The binder covered a patch of a flavin reductase family protein from Arthrobacter, made up of a short arginine-rich helix, the strands beside it and several surrounding loops. All structures and changes in binding described here were computed, and none was measured.

Target sequence: MSPHSALPAIDAQGLMEAFAGWGSAATVVTVNGADGMPCGVGASAAGPVSQDPPLIHVTLWRSPAARRVLGNSTFAVNVLSQVQAEGARRIARGSASGLVWRNDGGVPVLSGNTATIVCAPWNVYDGGDHVLLVGEVLKYNLGAARPLVLGYGLQSGTDEGGLQPMPVLWSWGRSGL

Starting antibody Fv: VH: QVQLVQSGAEVKKPGSSVKVSCKASGGSLSNHFLSWVRQAPGQGLEWMGWIAFTSGHANYAQKFQGRVIITADESSNTAYMELNSLKSEDTAVYYCAKKGYYKDSSGNYYYTDAFDIWGQGTMVTVSS VL: DIVLTQTPLSLPVSLGDQASISCRSSQSLLDYDGDNYLHWYLQKPGQSPKLLIYKASNRASGVPDRFSGSGSGTDFTLKISRVEAEDLGVYFCSQSYNVLKATFGAGTKLELK

Predicted complex (target, then binder):
Amino acid sequence: MSPHSALPAIDAQGLMEAFAGWGSAATVVTVNGADGMPCGVGASAAGPVSQDPPLIHVTLWRSPAARRVLGNSTFAVNVLSQVQAEGARRIARGSASGLVWRNDGGVPVLSGNTATIVCAPWNVYDGGDHVLLVGEVLKYNLGAARPLVLGYGLQSGTDEGGLQPMPVLWSWGRSGL
Amino acid sequence: QVQLVQSGAEVKKPGSSVKVSCKASGGSLSNHFLSWVRQAPGQGLEWMGWIAFTSGHANYAQKFQGRVIITADESSNTAYMELNSLKSEDTAVYYCAKKGYYKDSSGNYYYTDAFDIWGQGTMVTVSS
Amino acid sequence: DIVLTQTPLSLPVSLGDQASISCRSSQSLLDYDGDNYLHWYLQKPGQSPKLLIYKASNRASGVPDRFSGSGSGTDFTLKISRVEAEDLGVYFCSQSYNVLKATFGAGTKLELK
């Protein structure tokens, strides 16, 4: 290897650690499954795109769960709150157990969200090992609870149970719900 | 269970427009996409675009951008494809098609990501 | 744009023959989820296309086991172990690697010698 002519390889673990202090809202995308049962996937990132038209984005790992979401012309973006911290930890471990579902006009959503944003797909962009799903906002509602923030170490809740790591950006959402 | 039934054959003059309908029965198209695909005589298949039924938002193949308009009427469970400024090259059978899923013997559902439900096709002939 | 190239364009056979049809993609159709987003359809004369194989190797409902799909990445094959009269028609490959989009190969006509 020529040490003087090669760009250094990007250390993916180091890049994830650079985002440790980033702090992003824990976000889950939910749809009706083919059998009418709700399903979903955690998003690696989410945020606003446009005010007019009203667009948001979610960034999803390329996975079977993401393909199920992308097969639906309506999806919900669930911005999780601190009261959902245990459910979020289970999602990070690949488990859908303990999620509290409800129906919002035919769209499955999670109970207890900081915000619920119901969308239709606007477009989908290649993001390497992810896709960037842009959604047109059809409706939304806000809850009272404070957002659950994904970040290094200390976002999981009580000090009584010790520090429980919450998923960092990009470590979340590889498994479906 | 879903069936797609399309409107009848049409003969058109160059420069005119055509609007083909595709009605679903046996299930709702809400929360689904519908695609349009055409096939010129003796030729292969060309994907034209999709529509998201809930929003009415459509996305088009670059070749058809600006000439095709895909719409949906959710209340009647019907989609439409309108192709403007017709040329003789637009003579084709026009299909609506939906991606679906497969249920295995254990009752589990798998999205195929393939078009497994097709309308019967609508022949559009463009001649002077 | 992902281009699919089918070979041969015409495949004359006798009933009972084994048939093999190739589809080559201009880029890999193997996604990070481990699946190949390549599908096969049969269009019999006067009919709509019918799905045979999805995601390279999975037979659709009601498709006889004499049909099999194989391949990964850029090279895919559809095989018919023993051609029957109802298998005659045009075979298309299609990709859905581009989410919500599709492209199709030009087709392979399976016909009697």

Residues were numbered sequentially along each chain, without an antibody numbering scheme. Binder residues are marked heavy or light, and each variant was compared with the parent, the best design up to that point.

## Heavy N59T

Predicted affinity following heavy N59T turned out lower. In CDR-H2, heavy Asn59 had only grazed target Trp122 and Asn123. Threonine hydrogen-bonded to the Trp122 backbone, but heavy Asn31 lost bonds to target Ser73 and Thr74. Shifts elsewhere may have outweighed the local gain.

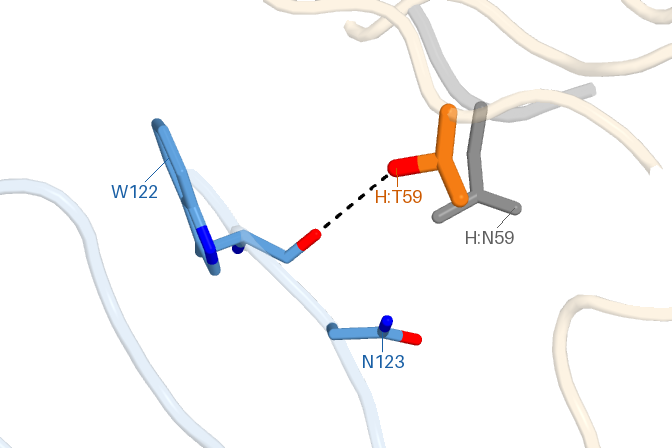
Heavy N59T beside target Trp122 and Asn123, with the old side chain gray, the new one orange and target residues blue. The close-ups each come from a single predicted structure, whose polar contacts are dashed; the discussion ignores those that don't recur across predictions.

## Heavy F33G+D113Q

The sequence containing heavy F33G+D113Q was predicted to bind far more loosely. Heavy Phe33 (CDR-H1) had rested against target Gly71, Asn72, Ser73 and Pro121, while heavy Asp113 (CDR-H3) formed a salt bridge with target Arg67. With both ring and charge gone, the complex could not be modelled reliably. Neither replacement could be blamed alone.

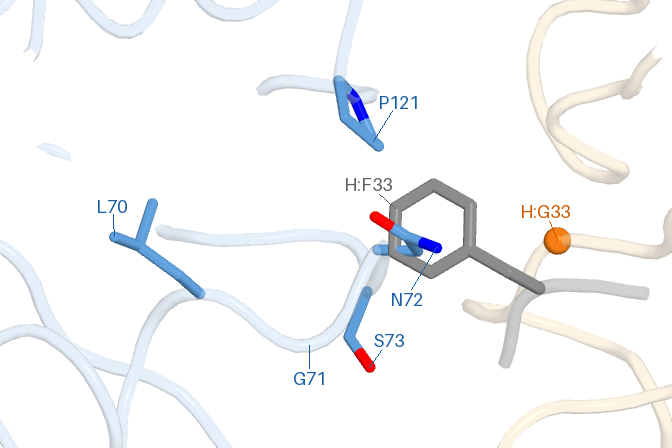
Heavy F33G with target Leu70 through Ser73 and Pro121.

## Heavy H32Y

What heavy H32Y did to predicted binding was essentially nothing, and the parent stayed. This CDR-H1 position hydrogen-bonded to target Ser73 through its backbone, which tyrosine did just as histidine had.

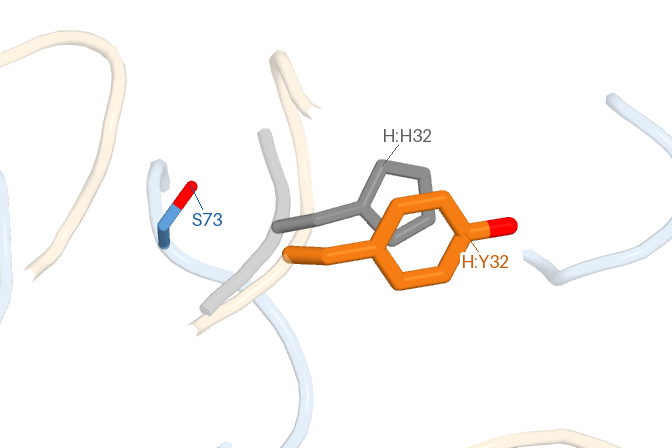
Heavy H32Y near target Ser73.

## Light Y32I

Light Y32I amounted to a large downgrade in predicted binding. Light Tyr32, in CDR-L1, had lain against target Arg62, Gly128 and Asp129, and the isoleucine variant gave no trustworthy docked structure. A flat aromatic ring probably suited the arginine and adjacent loop better than a short, branched chain.

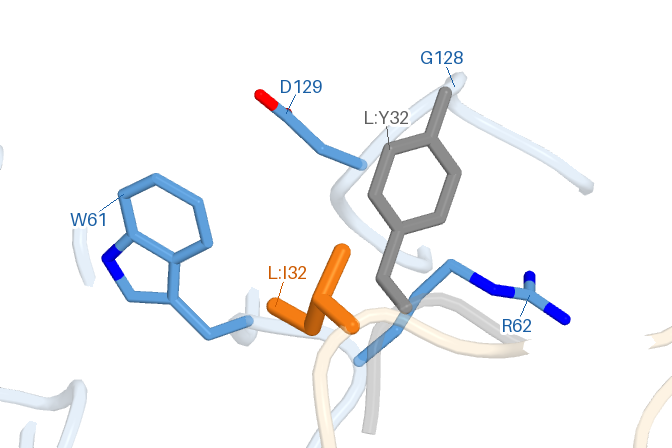
Light Y32I with target Trp61, Arg62, Gly128 and Asp129.

## Heavy Y109K

Computed affinity after heavy Y109K came out higher, making this the new parent. In CDR-H3, tyrosine had touched target Ala34 and Asp35, whereas lysine kept only Ala34. Heavy Thr54 also gained packing against target Ser73. A positive charge near Asp35 may have helped, although no salt bridge appeared.

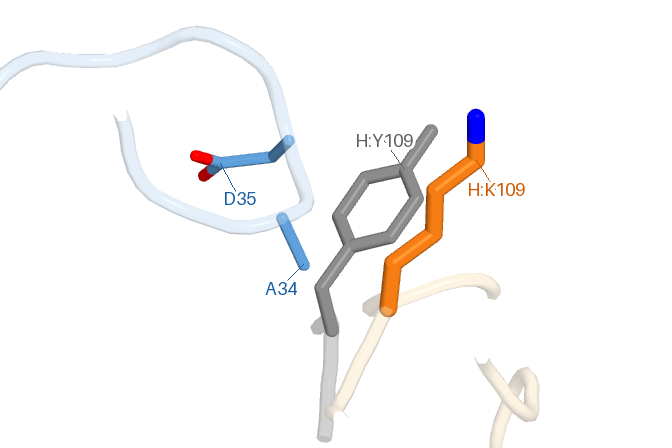
Heavy Y109K beside target Ala34 and Asp35.

## Heavy Y110M + light Y37I

The sequence carrying heavy Y110M + light Y37I bound more loosely in the prediction. Heavy Tyr110 (CDR-H3) had made no lasting contact, and methionine just brushed target Ala34 and Arg68. Light Ile37 (CDR-L1) still lay against target Arg67, as tyrosine had. However, light Asp31 and Tyr32 lost interactions with target Arg62, and light Ser96 lost its bond to Arg67. A weaker hold on these arginines was a plausible cost of the pair.

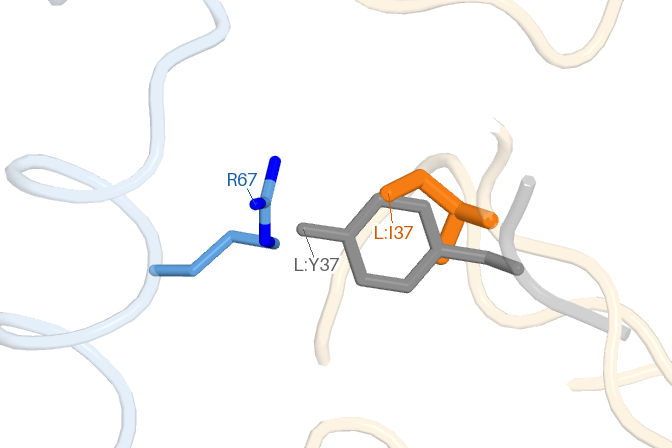
Light Y37I against target Arg67.

## Heavy H32A

Relative to the parent, heavy H32A did essentially nothing to expected binding and was set aside. The backbone bond to target Ser73 survived again. Since tyrosine and alanine both served, this CDR-H1 side chain seemed to matter little.

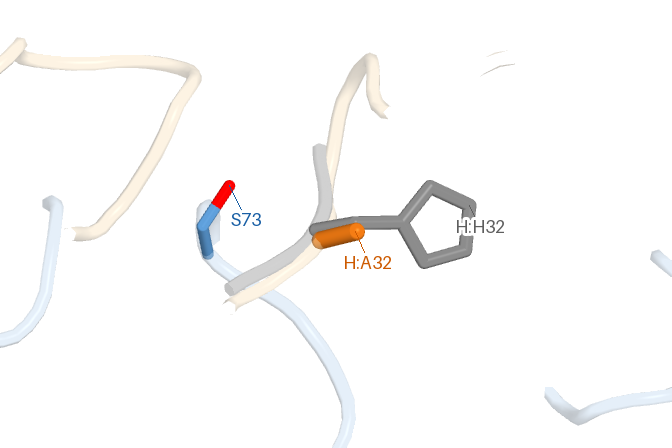
Heavy H32A near target Ser73.

## Light S96T+V99F

Light S96T+V99F counted as an upgrade to predicted binding, and both CDR-L3 replacements were carried forward. Light Thr96 kept serine's backbone bond to target Arg67. Light Val99 had reached only target Leu70, but phenylalanine also met Ala66, Arg67, Val124 and Val131, and light Asn98 gained a hydrogen bond to target Arg62. Fuller coverage of this largely nonpolar patch was a likely reason, though neither replacement was tried alone.

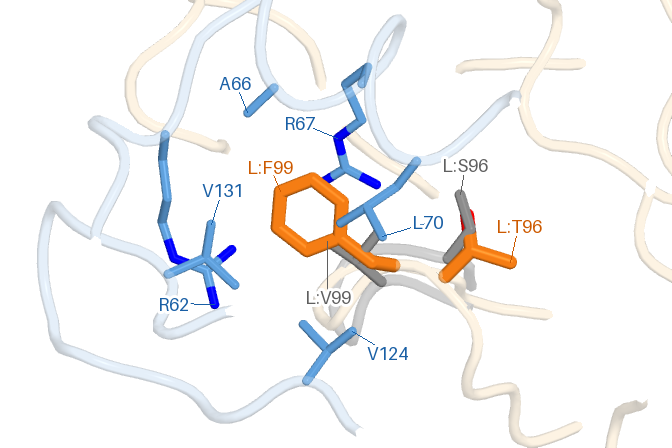
Light S96T+V99F with target Arg62, Ala66, Arg67, Leu70, Val124 and Val131.

## Heavy W50F

Modelled affinity following heavy W50F turned out lower. Heavy Trp50, in CDR-H2, had packed against target Pro121 and Trp122, while the smaller phenylalanine made no persistent contact. New bonds from light Lys101 to target Asn123 and Val124 apparently did not make up for the indole's reach.

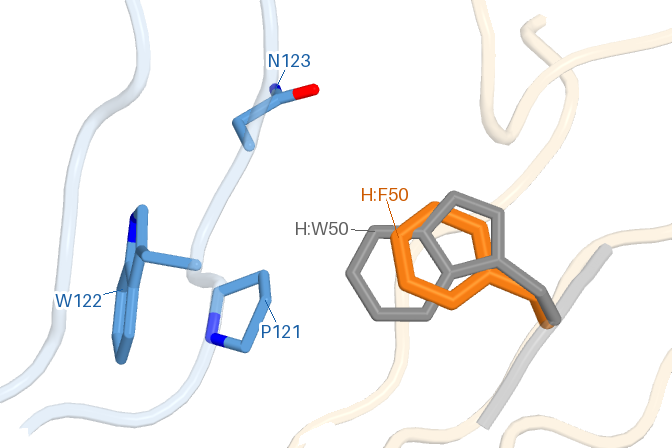
Heavy W50F beside target Pro121, Trp122 and Asn123.

## Heavy Y111R

The sequence with heavy Y111R was predicted to bind about as tightly as the parent, which was retained. The CDR-H3 tyrosine had packed against target Ala34, Arg68 and Gly71. Arginine kept the Gly71 contact and hydrogen-bonded to its backbone and to Asn72, seemingly an even trade of packing for polar bonds.

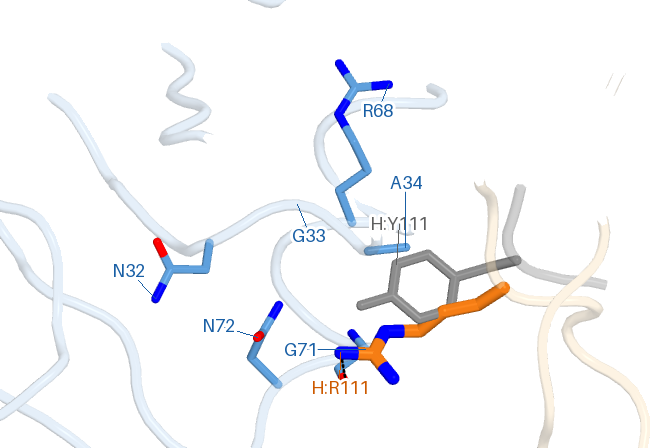
Heavy Y111R with target Asn32, Gly33, Ala34, Arg68, Gly71 and Asn72.

## Heavy T112N

What heavy T112N did to computed binding was improve it, and the variant became the parent. Neither residue at this CDR-H3 position held a contact with the target. Neighbouring heavy Tyr111, however, gained backbone partners in target Asn32 and Gly33 and packed against Gly33. The benefit was probably indirect, through the shape of the loop.

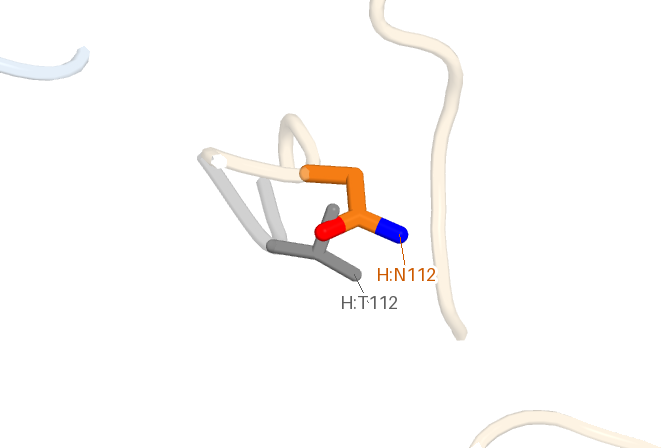
Heavy T112N, with no target residue close enough to draw.

## Heavy F33Q

Heavy F33Q was a downgrade in modelled binding. The CDR-H1 phenylalanine had covered target Asn72, Ser73 and Pro121. Glutamine hydrogen-bonded to the backbone of target Leu70 and Asn72 but left Pro121, and heavy Thr54 lost packing and bonds to Ser73. Even beside this polar loop, the ring's bulk appeared more useful than added hydrogen bonds.

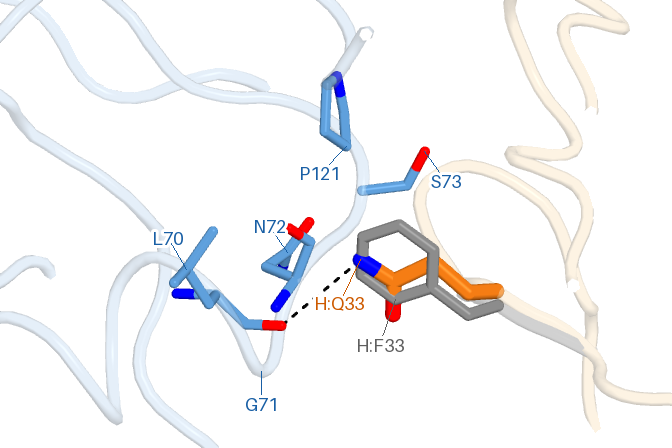
Heavy F33Q with target Leu70 through Ser73 and Pro121.

## Light D33E

Predicted affinity after light D33E came out lower. Both acids at this CDR-L1 position touched target Ser63 and Pro64, so the direct contacts did not explain it. The longer chain may have disturbed its surroundings, since light Asp31 lost its salt bridge with target Arg62 and heavy Tyr111 lost contacts too.

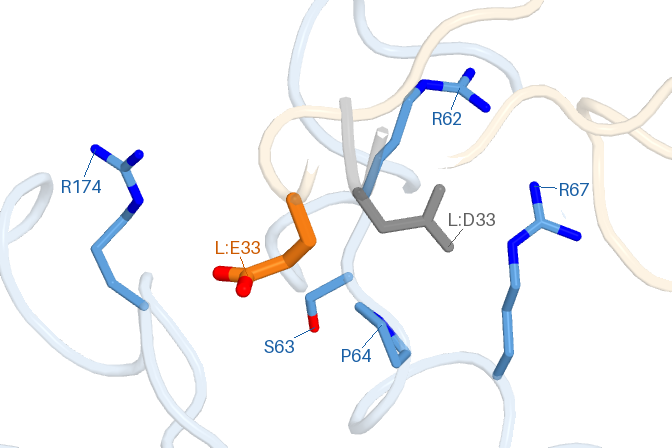
Light D33E with target Arg62, Ser63, Pro64, Arg67 and Arg174.

## Light N98A

The sequence containing light N98A was expected to bind more loosely. The CDR-L3 asparagine had hydrogen-bonded to target Arg62, which alanine's methyl group could not do. Light Phe99 also slipped off target Ala66, suggesting that the amide helped seat the loop.

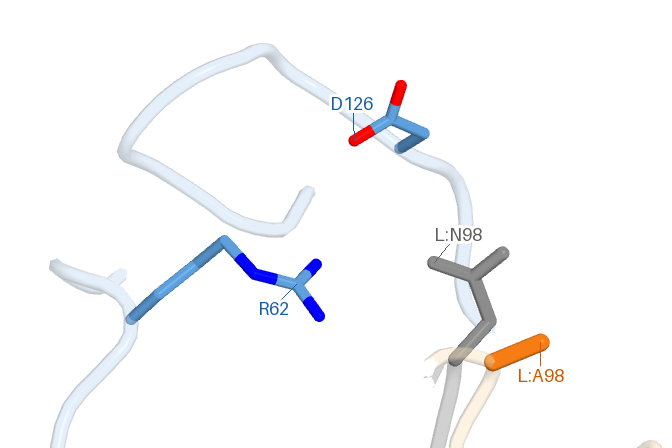
Light N98A near target Arg62 and Asp126.

## Heavy H57L

Against the parent, heavy H57L reduced predicted binding. In CDR-H2, histidine had both packed against target Trp122 and hydrogen-bonded to its backbone. Leucine touched target Ala120, Trp122 and Glu136 but could not form that bond, and heavy Thr54 lost interactions with target Ser73. Wider nonpolar contact seemed a poor substitute for polar anchoring.

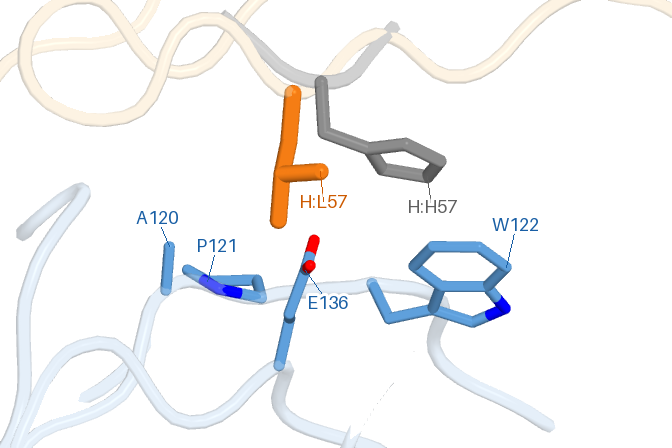
Heavy H57L with target Ala120, Pro121, Trp122 and Glu136.

## What the target favored

The best design combined heavy Y109K+T112N with light S96T+V99F. It was predicted to bind far better than the start, with a confidently modelled interface.

Final sequence: VH: QVQLVQSGAEVKKPGSSVKVSCKASGGSLSNHFLSWVRQAPGQGLEWMGWIAFTSGHANYAQKFQGRVIITADESSNTAYMELNSLKSEDTAVYYCAKKGYYKDSSGNKYYNDAFDIWGQGTMVTVSS VL: DIVLTQTPLSLPVSLGDQASISCRSSQSLLDYDGDNYLHWYLQKPGQSPKLLIYKASNRASGVPDRFSGSGSGTDFTLKISRVEAEDLGVYFCSQTYNFLKATFGAGTKLELK

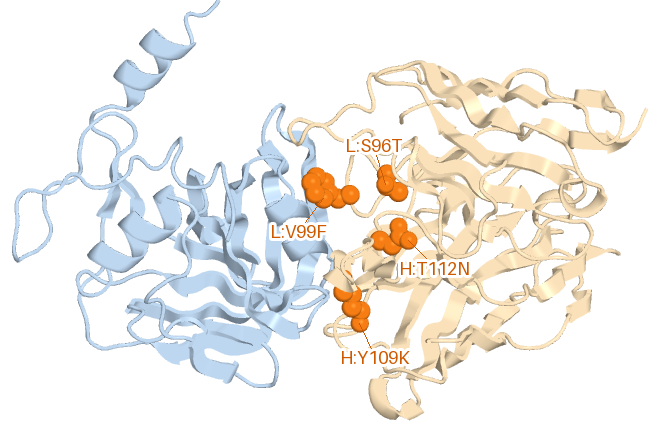
The final complex, with the target pale blue, the binder pale orange and side chains that differ from the start as orange spheres.

The predictions favored surrounding target Arg62 and Arg67 with acidic, aromatic and amide groups, supplied by light Asp31, Tyr32, Tyr37 and Asn98. Light Phe99, retained together with Thr96, covered the nonpolar patch around target Leu70. Target Pro121 and Trp122 favored the large rings of heavy Phe33 and Trp50, with polar heavy His57 and Asn59 bonding to the strand's backbone. Heavy Asn31 and Thr54 held target Ser73 and Thr74. Near target Ala34, lysine was preferred at heavy 109, with asparagine at heavy 112 apparently positioning Tyr111.

Heavy 32 tolerated large and small side chains, and heavy 111 accepted arginine when tried. The predictions argued against shrinking the aromatics at heavy 33, heavy 50 and light 32, lengthening light Asp33, or exchanging the polar groups at heavy 57 and light 98 for nonpolar ones.